Designing a minibinder against Dps

A binder at this site must cover a patch of greasy helical surface that is interspersed with charges. Burying nonpolar side chains is favorable, but pulling a charged group out of water is costly unless it finds a partner. The target is Dps, the non-specific DNA-binding protein from Bacteroidota, and the binder is a 90-residue miniprotein. All the structures here are computed, so read every effect on binding as a prediction, not a measurement.

Target sequence: MSAKSEKRVFKKLGYNKDESEKIVASLNQLLANYHVHYQKLRNFHWNVTGGDFFDLHEKFEELYTESFANIDLIAERIRVFGMTPYSLMKDYLEKADIKEVGTDLSSREMVEEVLRDFQSLVDSMDVCAVKVADLGDKATEDMLVAFIKSLELHHWMLSSFLKE

Starting binder: HSRRRRSLRNRRDREEFLRRLKALFRLALRSGDNERIEELFIRLLEEFGVGGDMFRDFRIFAILVRESLESGSSSDDSDLEALARYIIRQ

A model of the two together, with the target as the first chain:
């Protein structure tokens, strides 16, 4: 037996430094977007009012709970590559494409905002998927596809809410 | 359907597609007219018989343009080539 690729910590991690940095940069961008989105959903959960309160209060909690879990998966994937995820709130705000909103939105405006965030997240995931697929990182691609499937289902449900 | 995919399986057609995509990318770096860039992008994909969700492909393209603008003169042809390969595989 040899130290057959001492550079490998994991059987799937045969990427050179430049390749790993590309993957991690894309994941960090997604991580930043997810953090801003996550806090926005908590804002909406706390502050929603009106006739749809019970449904949306519960729905926003469901969404931020999923976002919380996905954030951990993304950050840990970055750690698997041996790199440090963005870990400071200022980095998330600076790097994210998704922007914070205030506390005075109507319930319908909140849902519209969430739908815009979903598109931004899916777009960020699509860009990341293009790059990781080209490098053969099937594990990251599989994770992103699972997130996209869930976001698309939620998008349909919230879009249906707005139709009426 | 297969006839259009068979065209992009041709090495010369793939090379021309990539050349045209790179030219459009350079135009997008200089242009603020996103609607015009989108129109040109969709027409390019249609010309080469690309199936799938061309508007999604454009959103990916637009993000790559923005990333290149934010990094200054360090545009990365390898990312655009990755997108081209991704589109061809679909």
């Amino acid at each position: 037996m040899s130290a057959k690729s001492e550079k490998r910590v994991f059987k799937k991690l045969g990427y050179n430094k430049d390749e790993s940095e590309k993957i991690v940069a894309s994941l960090n961008q997604l991580l930043a977007n997810y953090h801003v989105h996550y806090q926005k959903l908590r804002n909406f959960h706390w502050n929603v009012t009106g006739g749809d309160f019970f449904d949306l209060h519960e729905k926003f909690e469901e969404l931020y709970t999923e976002s919380f879990a996905n954030i951990d998966l993304i950050a840990e994937r970055i750690r698997v590559f041996g790199m440090t995820p963005y870990s400071l709130m200022k980095d998330y705000l600076e790097k994210a494409d998704i922007k914070e909103v205030g506390t005075d939105l109507s319930s319908r405006e909140m849902v519209e905002e969430v739908l815009r965030d979903f598109q931004s997240l899916v777009d960020s995931m699509d860009v990341c998927a293009v790059k990781v697929a080209d490098l053969g990182d099937k594990a990251t691609e599989d994770m992103l596809v699972a997130f996209i499937k869930s976001l698309e289902l939620h998008h349909w449900m919230l879009s249906s809410f707005l139709k009426e | 359907h297969s006839r259009r995919r068979r065209s992009l399986r041709n090495r010369r057609d793939r090379e021309e597609f990539l050349r045209r995509l790179k030219a459009l990318f350079r135009l997008a770096l200089r242009s603020g007219d996103n609607e015009r860039i989108e129109e040109l992008f969709i027409r390019l994909l249609e010309e080469f018989g690309v199936g799938g969700d061309m508007f999604r492909d454009f959103r990916i393209f637009a993000i790559l343009v923005r990333e290149s603008l934010e990094s200054g003169s360090s545009s990365d042809d390898s990312d655009l080539e990755a997108l081209a390969r991704y589109i061809i595989r679909q």

The starting binder meets the target through helices 3 and 4. Its I60, I63, L83 and Y86 together cover the target's V127 and V130, while R56 rests on D126 and A82 on D134. Around them are salt bridges, binder residue first: R59 to D123, R66 to D97, E67 to K131, D79 to K22 and K131, and R85 to D134. The binder's S78 hydrogen-bonds to the target's K22. Each step modifies the binder and is compared with the best design so far.

Step 1. R59K/D76S is expected to be a much weaker binder than the start. In helix 3, R59 lies against the target's D123 and forms a salt bridge with it, whereas lysine only grazes Q119 and D123. The binder's D79 also loses its bridge to K131. Loop position 76 has no steady contact either way, so the likelier cause is that lysine, despite its charge, lacks arginine's reach and broad hydrogen-bonding head.

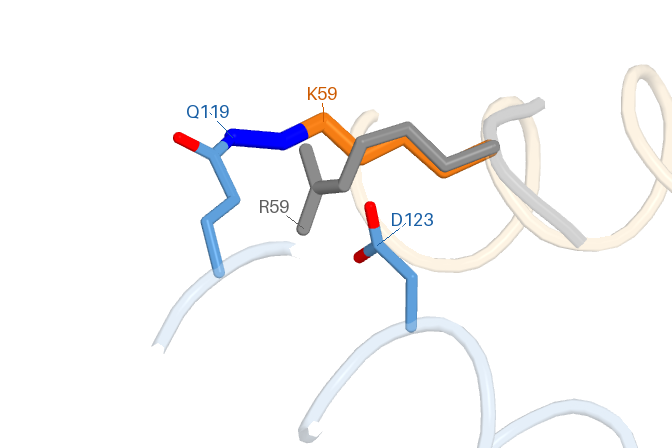
R59K near the target's Q119 and D123, with the old side chain gray, the new one orange and target residues blue. Throughout, dashed lines are the polar contacts of just the one model drawn; the text follows the consensus of the predictions, so the two can differ.

Step 2. D57Y/S68A is expected to be a stronger binder and becomes the best design so far. Neither helix 3 position holds a contact with the target, before or after, so the contacts do not explain the gain. Alanine favors helices more than serine does and might steady the fold, but neither substitution can be credited separately.

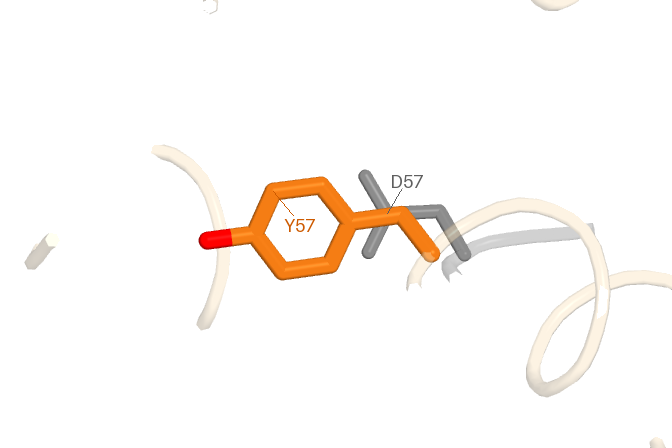
D57Y, with no target residue close enough to draw.

Step 3. With G52E/L64F, expect a binder of about the same strength, so the pair is not kept. Loop position 52 stays clear of the target. In helix 3, L64 only brushes the target's V127 and K131, while phenylalanine settles onto V127. However, the binder's I60 loses contact with V127, and its E67 and D79 lose their bridges to K131. The gain and losses may cancel.

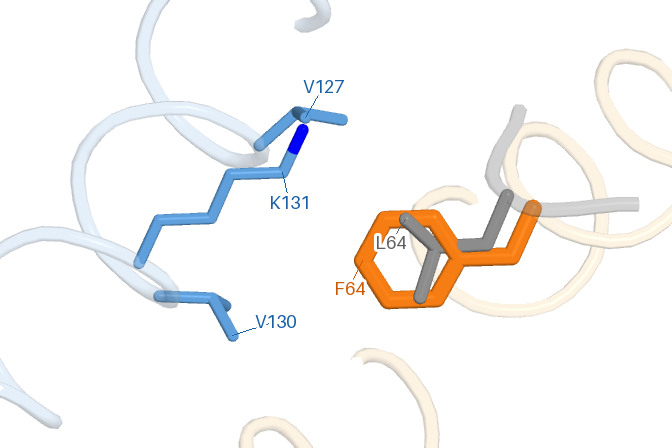
L64F beside the target's V127, V130 and K131.

Step 4. R66W/E67K gives what is expected to be a much weaker binder. Both positions are in helix 3. Tryptophan gives up R66's salt bridge to the target's D97 and finds no lasting contact, while lysine replaces E67's attraction to K131 with a nearby like charge. The binder's I60 also leaves V127, and D79 leaves K22. Either substitution could be responsible.

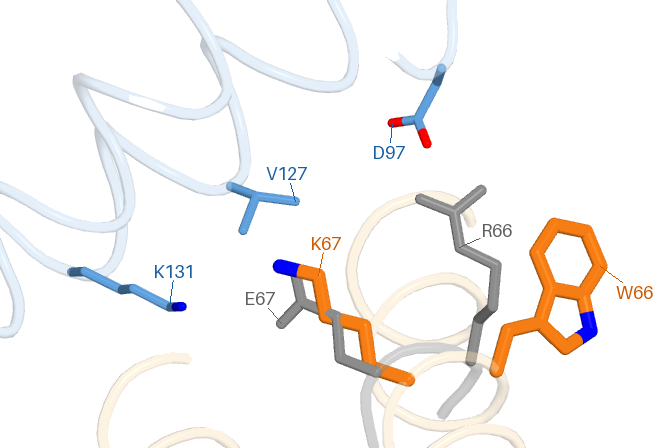
E67K and R66W with the target's D97, V127 and K131.

Step 5. R66Y/A82V is also expected to be a far weaker binder. Tyrosine cannot keep the bridge to the target's D97. In helix 4, valine extends A82's contact with D134 to include V130 and K131, and the binder's R89 gains a hydrogen bond to the A133 backbone. Meanwhile I60 comes off V130, E67 off K131 and D79 off K22. The added contacts apparently do not make up for those lost.

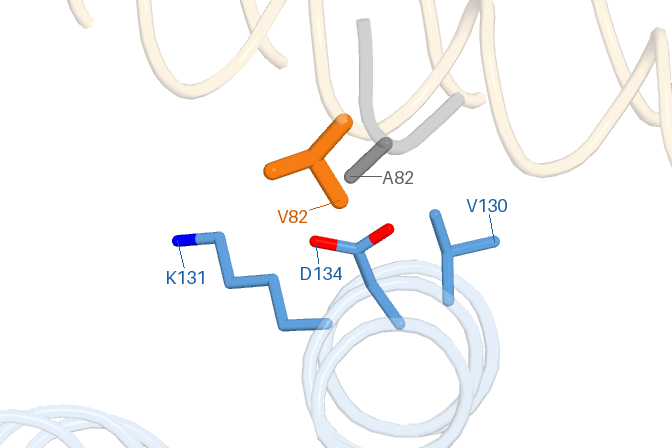
A82V among the target's V130, K131 and D134.

Step 6. For R66M/L83Y, the expectation is a much weaker binder. The model cannot place this variant reliably, so only the old contacts guide us. Methionine lacks the charge that pairs R66 with the target's D97, and tyrosine may be too bulky where L83, in helix 4, sits on V130.

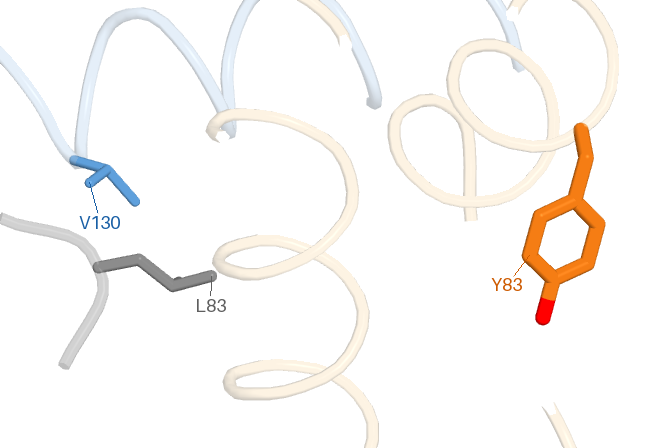
L83Y near the target's V130, with the variant superimposed on the earlier pose.

Step 7. L83N/R89K is expected to be a far weaker binder, and no dependable bound structure emerges. Near the end of helix 4, R89 only skims the target's A133, which makes L83 the likelier culprit: a polar amide is a poor cover for V130. Together with step 6, this suggests that both leucine's shape and its nonpolar character matter, though neither step isolates it.

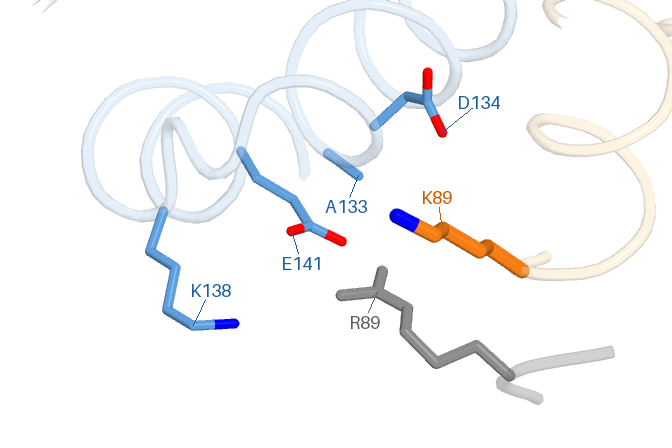
R89K near the target's A133, D134, K138 and E141, overlaid on the earlier pose.

Step 8. L64I/Y86R yields a design expected to be a much weaker binder. Isoleucine loses L64's faint contact with the target. In helix 4, Y86 covers the target's V130 and A133; arginine keeps V130 and adds a salt bridge to E141, but lets go of A133. An exposed ion pair may be poor compensation for an aromatic ring on a nonpolar patch.

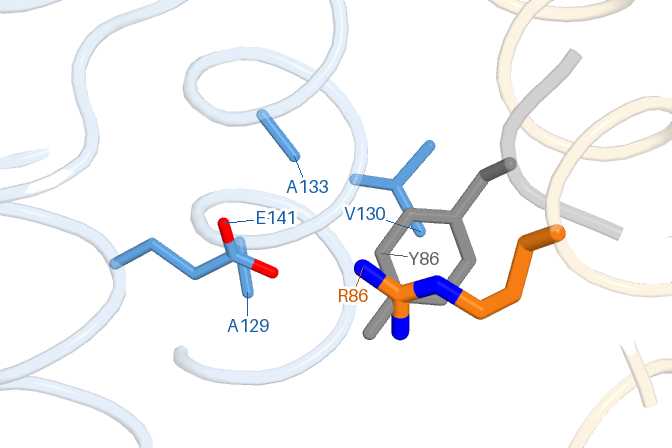
Y86R with the target's A129, V130, A133 and E141.

Step 9. R56Y alone is expected to make a much weaker binder. In the best design so far, this helix 3 arginine lies along the target's D126 and forms salt bridges with D126 and E152. With tyrosine, the binder has no trustworthy placement. As this is the only substitution, it is direct evidence for R56, probably because a neutral ring cannot balance the acids.

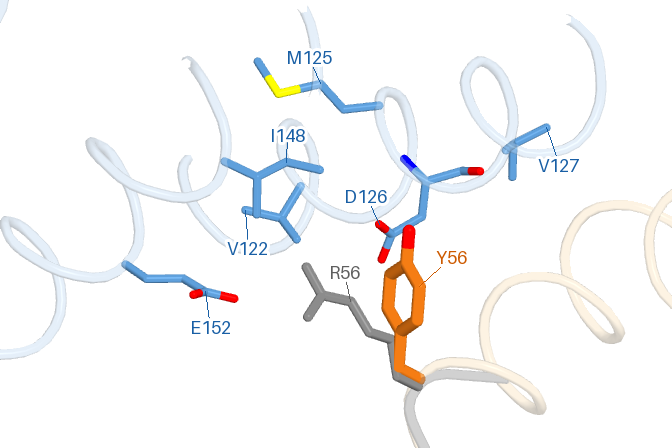
R56Y, laid onto the earlier pose, near the target's V122, D126, I148 and E152.

Step 10. L80I is expected to be a stronger binder and joins D57Y/S68A in the best design so far. Neither side chain at this helix 4 position contacts the target steadily. Isoleucine branches closer to the backbone and could adjust how the helix sits within the binder, but the contacts offer no explanation.

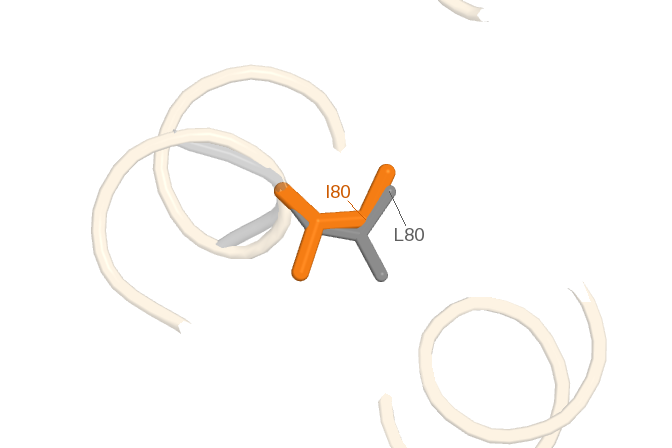
L80I, with no target residue within drawing distance.

Step 11. H1S/F25H is expected to be neither a stronger nor a weaker binder, and is set aside. Position 1 is at the chain's tip and position 25 is in helix 1. Neither engages the target before or after, which fits the outcome.

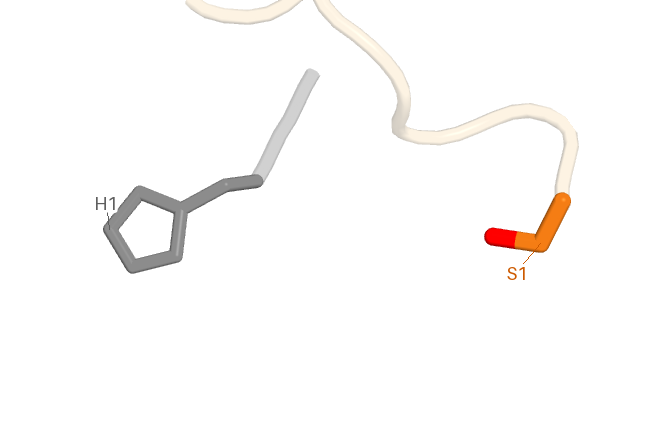
H1S, with the old binder laid onto the new pose and no target residue near enough to show.

Step 12. A62E/Y86R is expected to be a far weaker binder. Position 62, in helix 3, makes no steady target contact with either residue. As in step 8, R86 trades the target's A133 for a bridge to E141, and here the binder's D76 also gains a bridge to K22. The same outcome with a different companion substitution points toward Y86R as the cause.

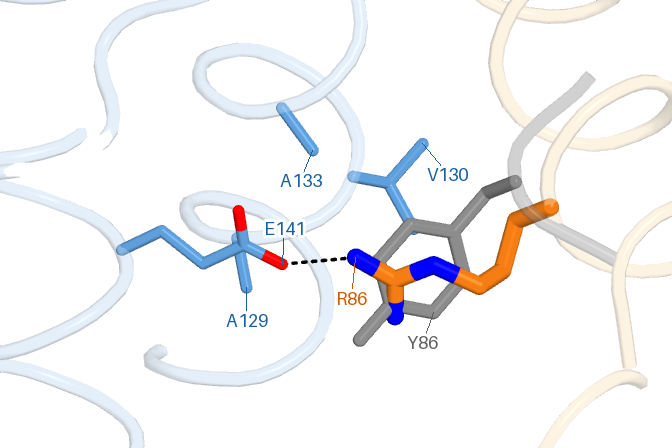
Y86R beside the target's A129, V130, A133 and E141.

Step 13. From R59V/R66L, expect a much weaker binder. The bound arrangement becomes uncertain. Both helix 3 arginines give way to nonpolar side chains that cannot pair with the target's D123 and D97. This agrees with the earlier steps at these positions, without showing which loss matters more.

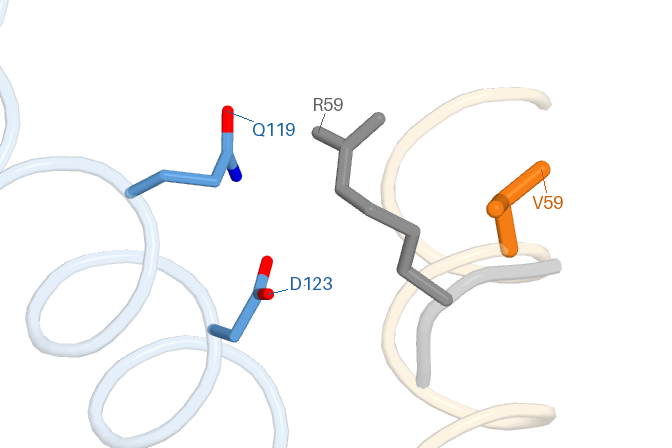
R59V near the target's Q119 and D123, superimposed on the earlier pose.

Step 14. M54L is expected to be an equally strong binder and is not carried forward. It exchanges one nonpolar side chain for another early in helix 3, where neither holds on to the target.

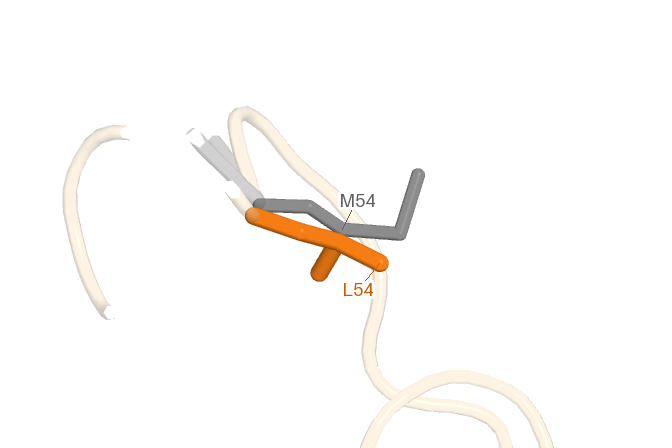
M54L, with no target residue close enough to appear.

Step 15. R5K leaves the expected binding strength about the same and is not kept. This loop position has no steady target contact. Unlike the same swap at position 59, it has no target salt bridge to disturb.

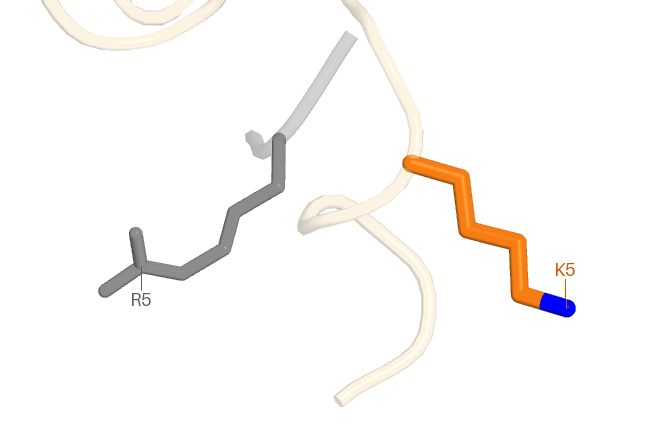
R5K, with the old binder overlaid on the new pose and no target residue in drawing range.

Step 16. R5K/Y86W is expected to be about as strong a binder as the best design so far, which stays in place. R5K made little difference alone, so tryptophan appears tolerated. Like arginine, it keeps the target's V130 and loses A133. Losing A133 therefore seems insufficient to explain steps 8 and 12; an aromatic ring over V130 is the likelier need.

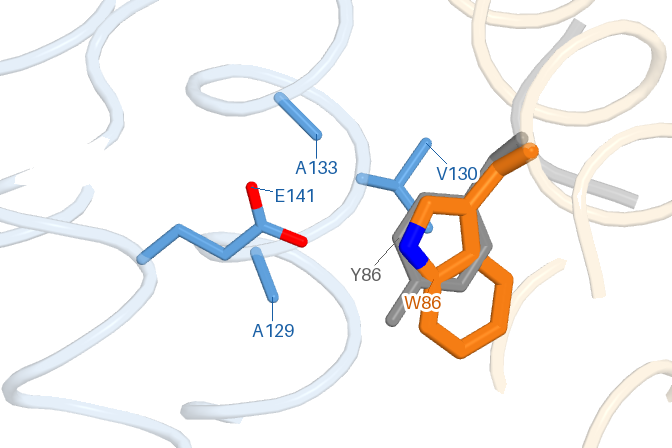
Y86W with the target's A129, V130, A133 and E141.

Step 17. R56F/R85Y is expected to be a much weaker binder. No convincing complex is modelled. Phenylalanine cannot supply R56's bridges to the target's D126 and E152, nor can tyrosine supply the bridge from R85, in helix 4, to D134. Step 9 suggests that losing R56 could suffice, so R85's own importance remains open.

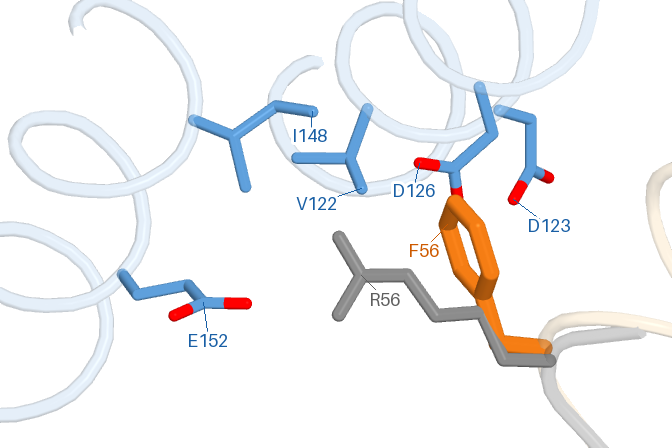
R56F, laid onto the earlier pose, near the target's D123, D126, I148 and E152.

Step 18. E67W is expected to be a weaker binder. Tryptophan gives up the salt bridge to the target's K131 and leans on Q29 and V127 instead. That packing apparently does not replace the charge pairing, though the penalty is smaller than for R56Y.

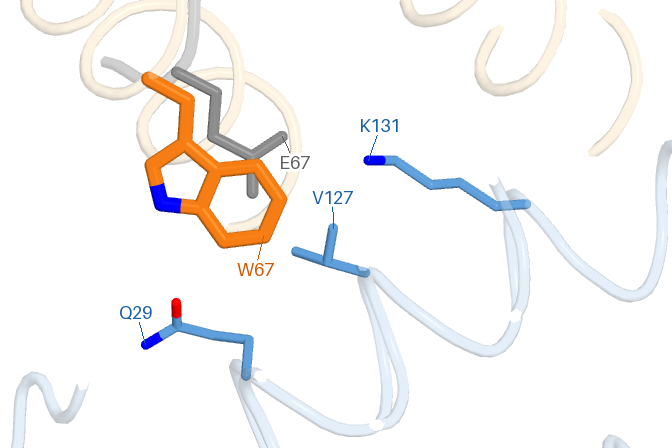
E67W among the target's Q29, V127 and K131.

The best design overall comes from step 10. It carries D57Y/S68A/L80I and is expected to be a much stronger binder than the start, with a confidently modelled interface.

Final binder: HSRRRRSLRNRRDREEFLRRLKALFRLALRSGDNERIEELFIRLLEEFGVGGDMFRYFRIFAILVREALESGSSSDDSDIEALARYIIRQ

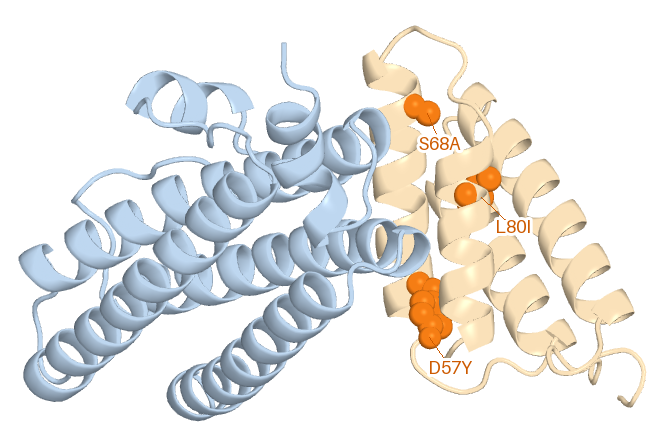
The final complex, with the target pale blue, the binder pale orange and the side chains that differ from the start as orange spheres.

None of the retained substitutions steadily touches the target, so their benefit is presumably indirect. Compared with the start, the binder's R56 now bridges to D126 and E152, and Y86 reaches A133. D79 no longer holds its salt bridges, which suggests they are dispensable.

For this target, the predictions favor a nonpolar center with matched charges around it. At the center, keep the binder's I60 and I63 over V127 (neither was varied), and leucine at 83 and an aromatic ring at 86 over V130. Around them, the predictions favor arginine at 56 for D126 and E152, at 59 for D123 and at 66 for D97, with glutamate at 67 for K131. Positions 56 and 67 have direct support, whereas 59, 66 and 83 were changed only in pairs. S78, A82 and R85 complete the interface at the target's K22 and D134, with less evidence about what they need.

The predictions argue against replacing the paired arginines, even with lysine at 59, and against a positive charge beside K131, arginine at 86, or a bulky or polar residue at 83. They favor preserving these contacts while looking for gains at neighboring positions in helices 3 and 4.